Nanobody design against ATP synthase subunit b/b

The target is F0F1-type ATP synthase membrane subunit b/b from Actinomycetes, or possibly one domain of it. The site spans two helical stretches and the loop between them. All structures and binding effects described here come from computation, and none has been measured.

Target sequence: MVSNEPEAEVRAELRQVEEELAELRPQAAQLREQIGERWDAPADPADVATELTAVEEQDAIIASLEARREELLERLGQRGQSGDPGGT

Starting nanobody: QVQLQESGGGSVQPGGSLTLSCAASGYTFSDSNAGWFRQAPGKENEGVAAIRLSDGVATYADSVKGRFTISRDNAKDTVYLRMNSLKPEDTAIYYCASWKYDKEIGYLYIYWGQGTQVTVSS

Folding the sequences together gives this model.
Amino acid sequence: MVSNEPEAEVRAELRQVEEELAELRPQAAQLREQIGERWDAPADPADVATELTAVEEQDAIIASLEARREELLERLGQRGQSGDPGGT
Amino acid sequence: QVQLQESGGGSVQPGGSLTLSCAASGYTFSDSNAGWFRQAPGKENEGVAAIRLSDGVATYADSVKGRFTISRDNAKDTVYLRMNSLKPEDTAIYYCASWKYDKEIGYLYIYWGQGTQVTVSS
Repeated sequence: MVSNEPEAEVRAELRQVEEELAELRPQAAQLREQIGERWDAPADPADVATELTAVEEQDAIIASLEARREELLERLGQRGQSGDPGGT
Repeated sequence: QVQLQESGGGSVQPGGSLTLSCAASGYTFSDSNAGWFRQAPGKENEGVAAIRLSDGVATYADSVKGRFTISRDNAKDTVYLRMNSLKPEDTAIYYCASWKYDKEIGYLYIYWGQGTQVTVSS
């Protein structure tokens, strides 16, 4: 996919996405740890359904941001291939 | 490659019985948790039963207590849901799930099956 966005706009969006990931990844890890702390006790199935759904929803948000990050990095690589002297 | 495959669904009259099976492959099932979940048309996903596979300790939703039994056969990497005294409101797609917390990396693995239909009608 070819983008007409200026390089500065791509880098600004990349920074935003990386900031969101830096915030969300620890939250996802904390949610998973809270569920894991109940490893030694049987869980109410209703609570399990709620918690597993919450983990999957958070994983989907993070996966979407990671895919967006990959797209933005590709755009920066394509611009570098077009004669940009490369990431200084 | 981790897979969960449900089987045993079908149609039955009210008061009837069915047993669902969930066979796992691609990981060590016996140090995980497993459970059965169901979704009826137009309704949210409902947790039905859960079991800790290491020791067989089980829990149940109030709506199925006394009628459903979850059990395990760790040698076959299989979990069962025996459903007795079935009612029309038990009609749903039933999904098996398994989850395992890895303490060393702090990560919860979650796996779902494809679902098996249970229909209870006269």

Residues are numbered sequentially along each chain, without an antibody scheme. At the start, the nanobody's CDR3 lies against both target helices, CDR2 meets the loop around target Pro42, and framework residues Phe37 and Trp112 rest on the second helix. Each candidate is made from the template, the best design so far.

The first candidate, I105T/L108I, is predicted to bind more tightly. In CDR3, Leu108 touches target Arg32 and Ile35, with a backbone hydrogen bond to Arg32. Isoleucine lacks that bond but also reaches target Trp39 and Val55, so it may better fill the hydrophobic space between the helices. Binder position 105 makes no lasting contact either way, though its contribution cannot be separated. Both mutations enter the template.

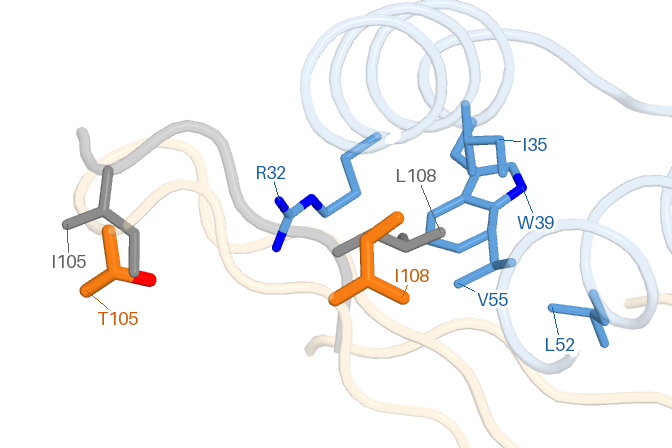
I105T/L108I near target Arg32, Ile35, Trp39 and Val55, with old side chains gray, new ones orange and target residues blue. Throughout, dashed lines are the polar contacts of just the one model drawn; a bond that most other predictions lack is treated as absent in the text.

W99Y/I108E is expected to reduce affinity sharply, and no reliable bound arrangement emerges. The template's Trp99 covers target Trp39, Val48 and Leu52. Shrinking that ring while placing a charge in the hydrophobic space next to it plausibly undermines the core of the interface.

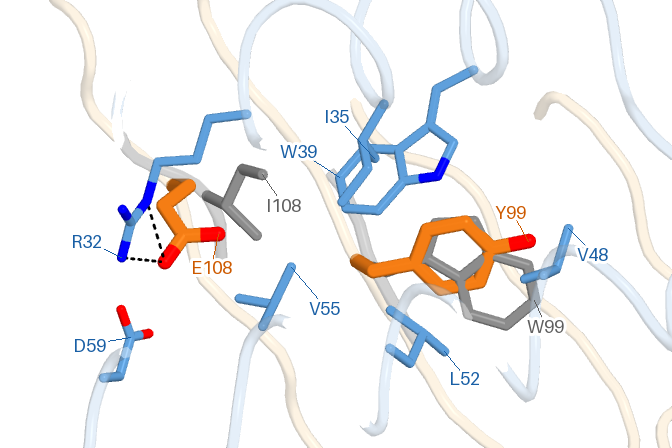
W99Y/I108E with target Ile35, Trp39, Val48, Leu52 and Val55.

K100E/I108L is predicted to bind more weakly. The restored leucine does not reach target Trp39, and Glu100 loses lysine's glancing contact with the same residue. Binder Phe37 also leaves target Leu52, and binder Arg52 loses its hydrogen bond to target Asp40. This fits a preference for isoleucine at 108, although the charge reversal may also matter.

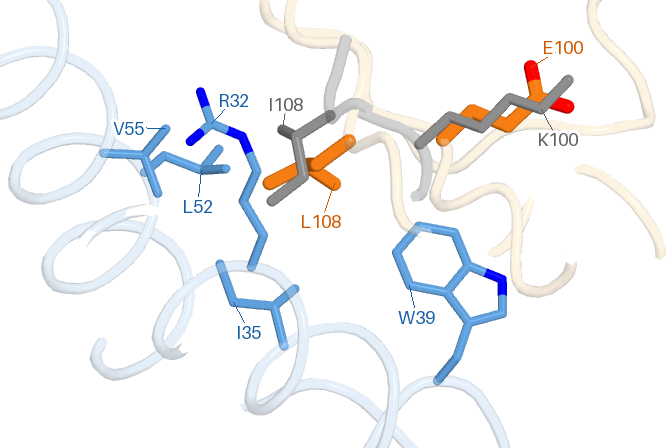
K100E/I108L beside target Arg32, Ile35, Trp39 and Val55.

W99N/I110V is expected to hurt considerably, leaving the nanobody without a dependable placement. Binder Trp99 and Ile110 both lie against target Leu52, and Ile110 extends to target Val55 and Glu56. Both replacements are smaller, and asparagine is polar, so lost hydrophobic packing is a likely cause.

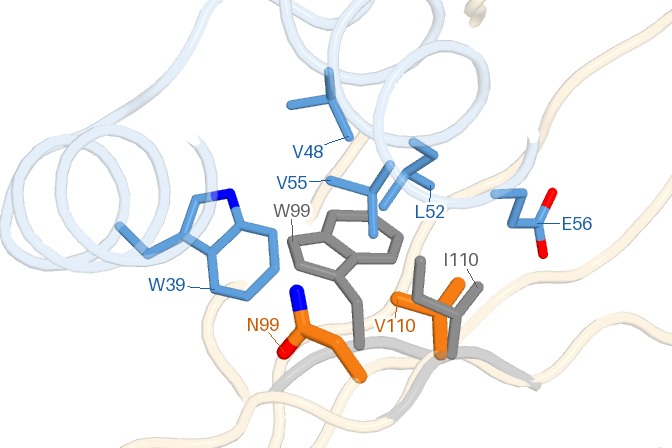
W99N/I110V laid onto the template's pose, with target Trp39, Val48, Leu52 and Val55.

R52A/Y101A is predicted to bind far more weakly, with no convincing complex. In the template, Arg52 hydrogen-bonds to the backbone of target Asp40, while Tyr101 lies along target Arg32, Glu33, Gly36 and Trp39. Alanine can reproduce neither interaction, but the pair does not show which loss matters more.

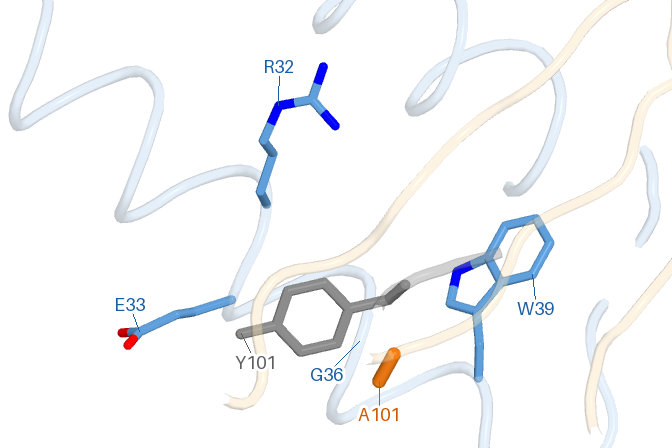
Y101A with target Arg32, Glu33, Gly36 and Trp39.

F29S/R52Y is expected to enhance affinity. Position 29 in CDR1 makes no stable target contact before or after, and Tyr52 gives up the bond to target Asp40 without replacing it. The only gain is indirect, as binder Tyr107 settles against target Arg32, so the contacts do not readily explain the result. Both mutations are carried forward.

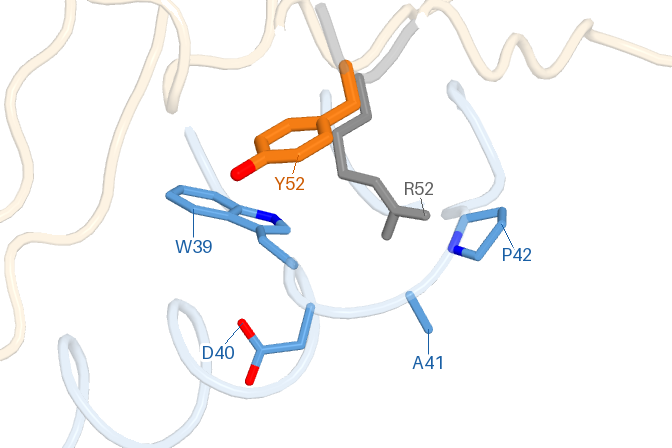
R52Y near target Trp39, Asp40, Ala41 and Pro42.

With G106L/I108T, predicted binding is much weaker. Leu106 touches target Glu33 but loses glycine's backbone hydrogen bond to target Arg32. Thr108 hydrogen-bonds to target Arg32 and Gly36 while abandoning Ile35, Trp39 and Val55. Among other losses, the salt bridge from binder Lys103 to target Asp40 breaks. The new hydrogen bonds apparently cannot make up for what is lost.

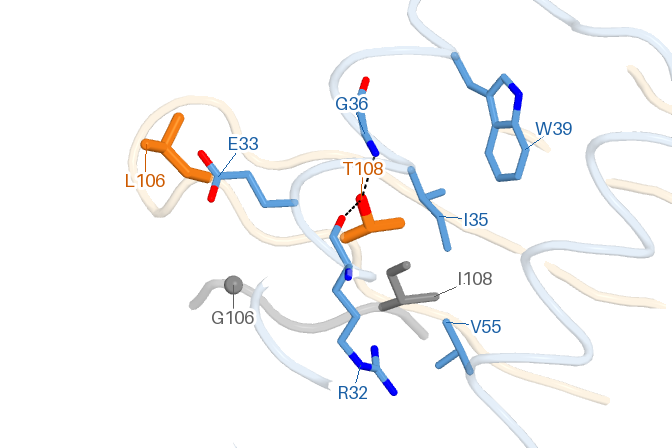
G106L/I108T with target Arg32, Glu33, Ile35, Gly36 and Trp39.

A50I/Y101V is expected to reduce affinity. Ile50 packs against target Pro45 and Val48, and binder Asn33 and Tyr52 gain contacts too. Val101, however, keeps only target Gly36 and Trp39, losing Arg32 and Glu33, and the binder's Lys103 salt bridge and Gly106 hydrogen bond disappear. Gains near the target loop seem not to offset a looser hold on the first helix.

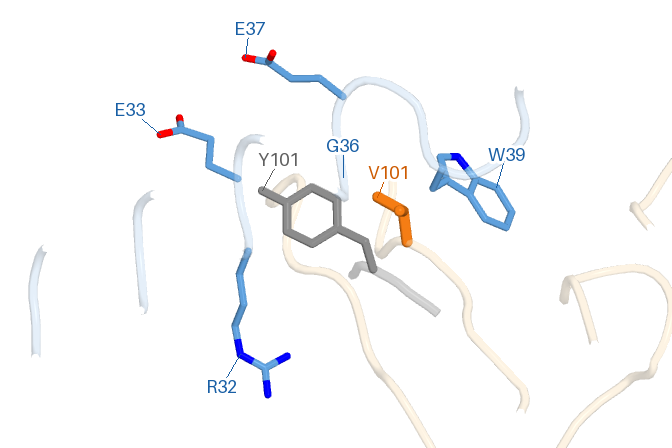
Y101V beside target Arg32, Glu33, Gly36 and Trp39.

K100R/I108Y is predicted to bind far more weakly and cannot be placed with confidence. Arginine preserves the charge at a position that only grazes target Trp39. Tyrosine is therefore the likelier problem, since its ring may be too bulky for the space between target Ile35, Trp39 and Val55.

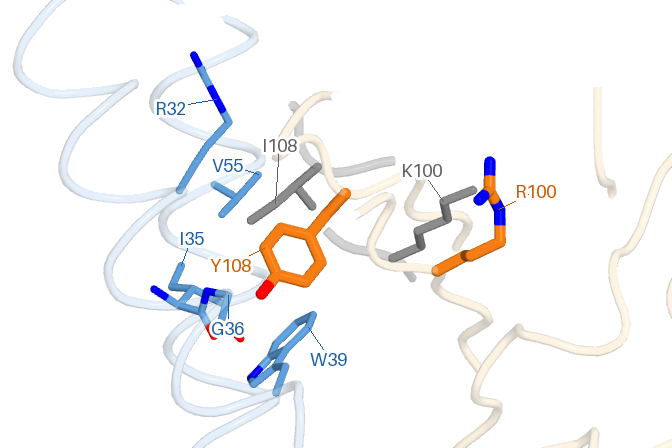
K100R/I108Y with target Arg32, Ile35, Trp39 and Val55.

A large loss of affinity is expected from V57T/I110A, whose binding mode is uncertain. Threonine adds a hydroxyl where binder Val57 meets target Pro42, and alanine removes most of the side chain covering target Leu52, Val55 and Glu56. Either could weaken nonpolar packing.

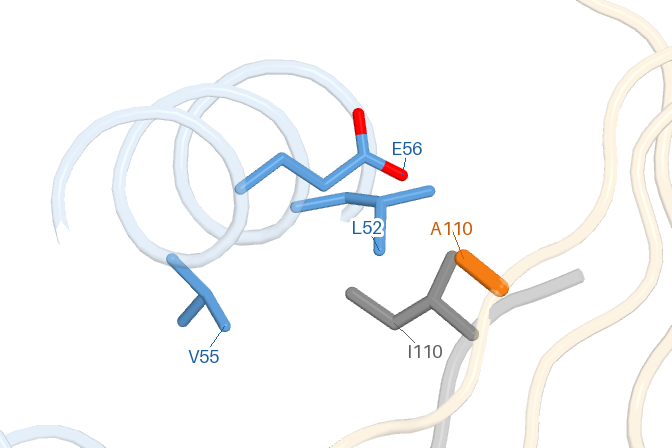
I110A facing target Leu52, Val55 and Glu56.

Y107F/I110L is expected to hurt greatly and yields no trustworthy pose. Both changes are conservative: the ring against target Arg32 loses its hydroxyl, and the side chain against target Leu52 and Val55 branches one carbon farther out. Binder position 110 may need isoleucine's particular shape, though the hydroxyl's role is not tested separately.

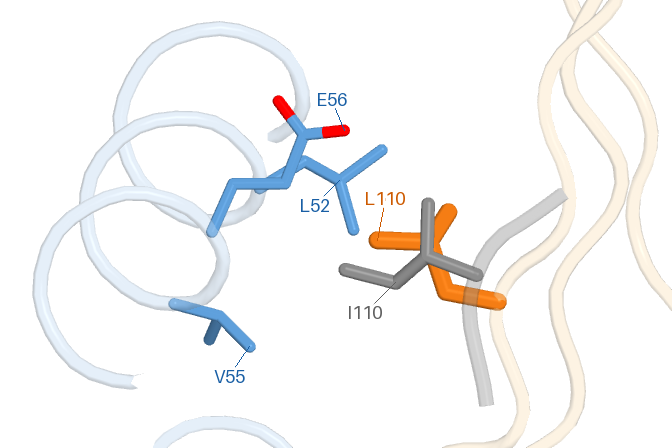
I110L facing target Leu52, Val55 and Glu56.

Y107L/I108D is predicted to bind much more weakly, and the nanobody shifts on the target. Leu107 touches target Arg32 and Leu52 and hydrogen-bonds to Arg32 through its backbone, but Asp108 merely brushes that arginine. Binder Trp99 loses target Trp39, and binder Phe37 loses target Leu52. As with glutamate, the cost of burying a carboxylate at 108 is a plausible explanation.

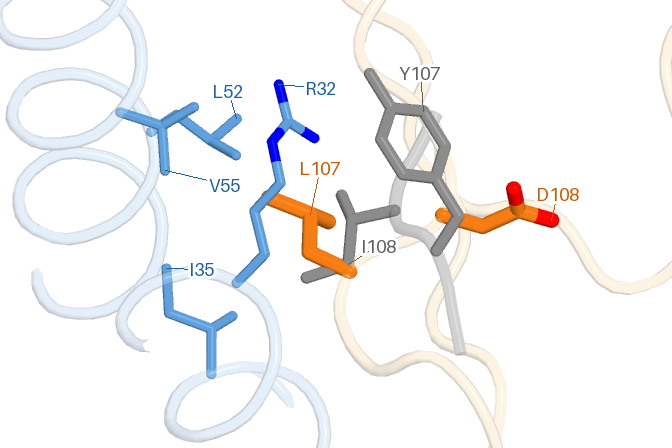
Y107L/I108D with target Arg32, Ile35, Leu52 and Val55, the template laid onto the candidate's pose.

K100Y/Y107W is expected to help. Tyr100 only skims target Trp39, as lysine does, and Trp107 stays against target Arg32. Binder Tyr101 trades target Arg32 for Glu37, while binder Ile108 loses target Ile35. The larger indole may stack better on the arginine, but the contacts do not establish which mutation is responsible. Both join the template.

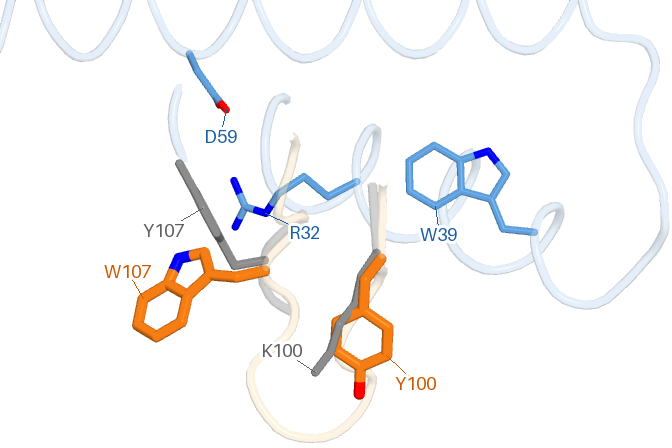
K100Y/Y107W with target Arg32, Trp39 and Asp59.

V57I/Y100L leaves predicted affinity about the same, so the template stands. Ile57 meets target Pro42 as valine does, and Leu100 remains at the fringe of target Trp39. Both positions appear to tolerate these nonpolar replacements.

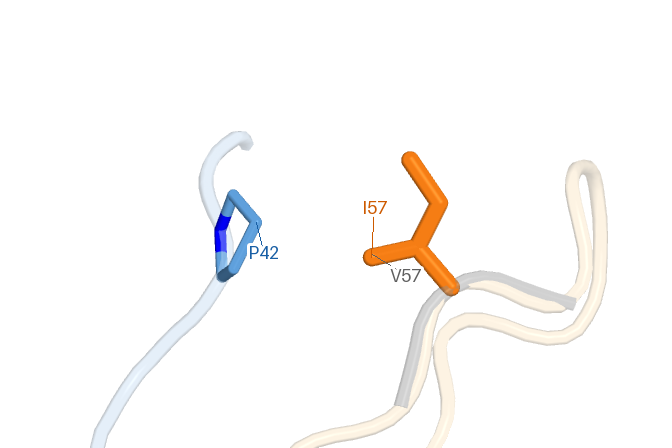
V57I beside target Pro42.

Y100K/Y101L is expected to reduce affinity severely, with no well-defined complex. Earlier templates accommodate Lys100, which points toward the loss of Tyr101. Leucine probably cannot match a flat ring lying over target Gly36 and reaching Glu33, Glu37 and Trp39.

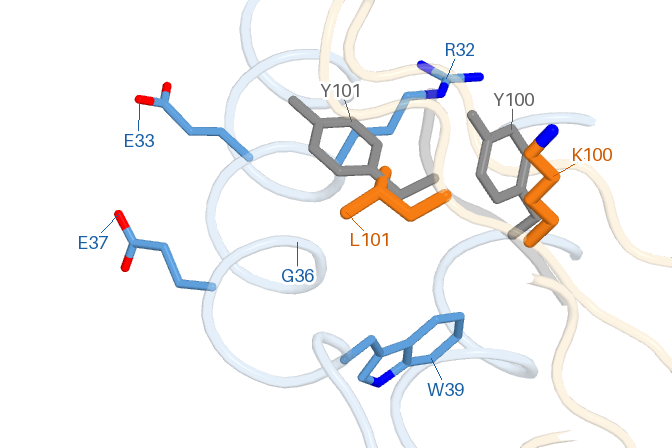
Y100K/Y101L with target Glu33, Gly36, Glu37 and Trp39.

Y100H/Y101K is predicted to bind far more weakly, and its placement is unresolved. Binder position 100 has little contact to lose. Lys101 might seem suited to target Glu33 and Glu37, but the result suggests that a complementary charge cannot replace the ring's packing.

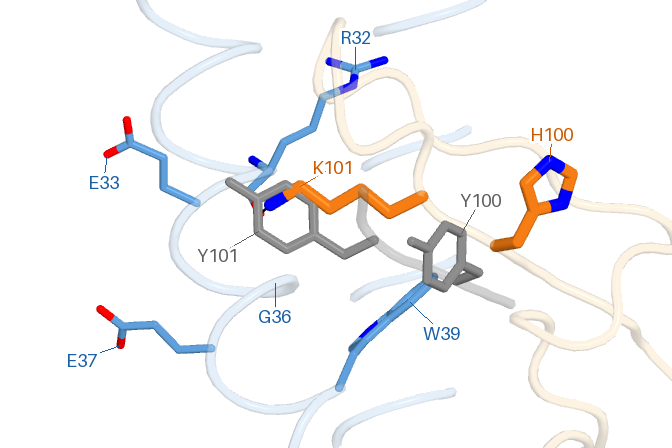
Y100H/Y101K with target Glu33, Gly36, Glu37 and Trp39.

The best design carries F29S/R52Y/K100Y/I105T/Y107W/L108I. It is predicted to bind far more tightly than the starting nanobody, and its interface is modelled with confidence.

Final nanobody: QVQLQESGGGSVQPGGSLTLSCAASGYTSSDSNAGWFRQAPGKENEGVAAIYLSDGVATYADSVKGRFTISRDNAKDTVYLRMNSLKPEDTAIYYCASWYYDKETGWIYIYWGQGTQVTVSS

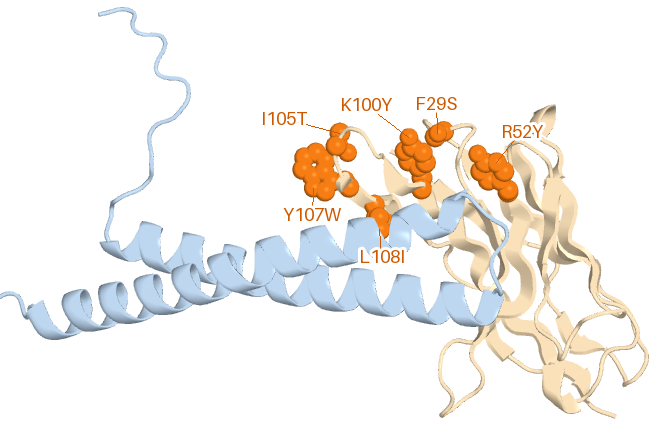
The final complex, with the target pale blue, the binder pale orange and side chains that differ from the start as orange spheres.

The predictions favor a binder that closely covers the target's hydrophobic Trp39, Val48, Leu52 and Val55. Binder Trp99, Ile108 and Ile110 do this, supported by framework Phe37 and Trp112. Along the first helix, they favor Tyr101 over target Gly36 and a large aromatic at 107 against target Arg32. Binder Gly106 adds a backbone hydrogen bond to that arginine, and binder Lys103 forms salt bridges with target Glu37 and Asp40. At the loop, valine or isoleucine at 57 suits target Pro42, and binder Thr59 hydrogen-bonds to the backbone of target Ala43. Binder position 100 is peripheral, and arginine at 52 appears dispensable.

Because the mutations come in pairs, preferences at single positions remain inferences. The predictions argue against shrinking Trp99, removing the ring at 101, putting charged, polar or aromatic residues at 108, and replacing Ile110, even with leucine or valine.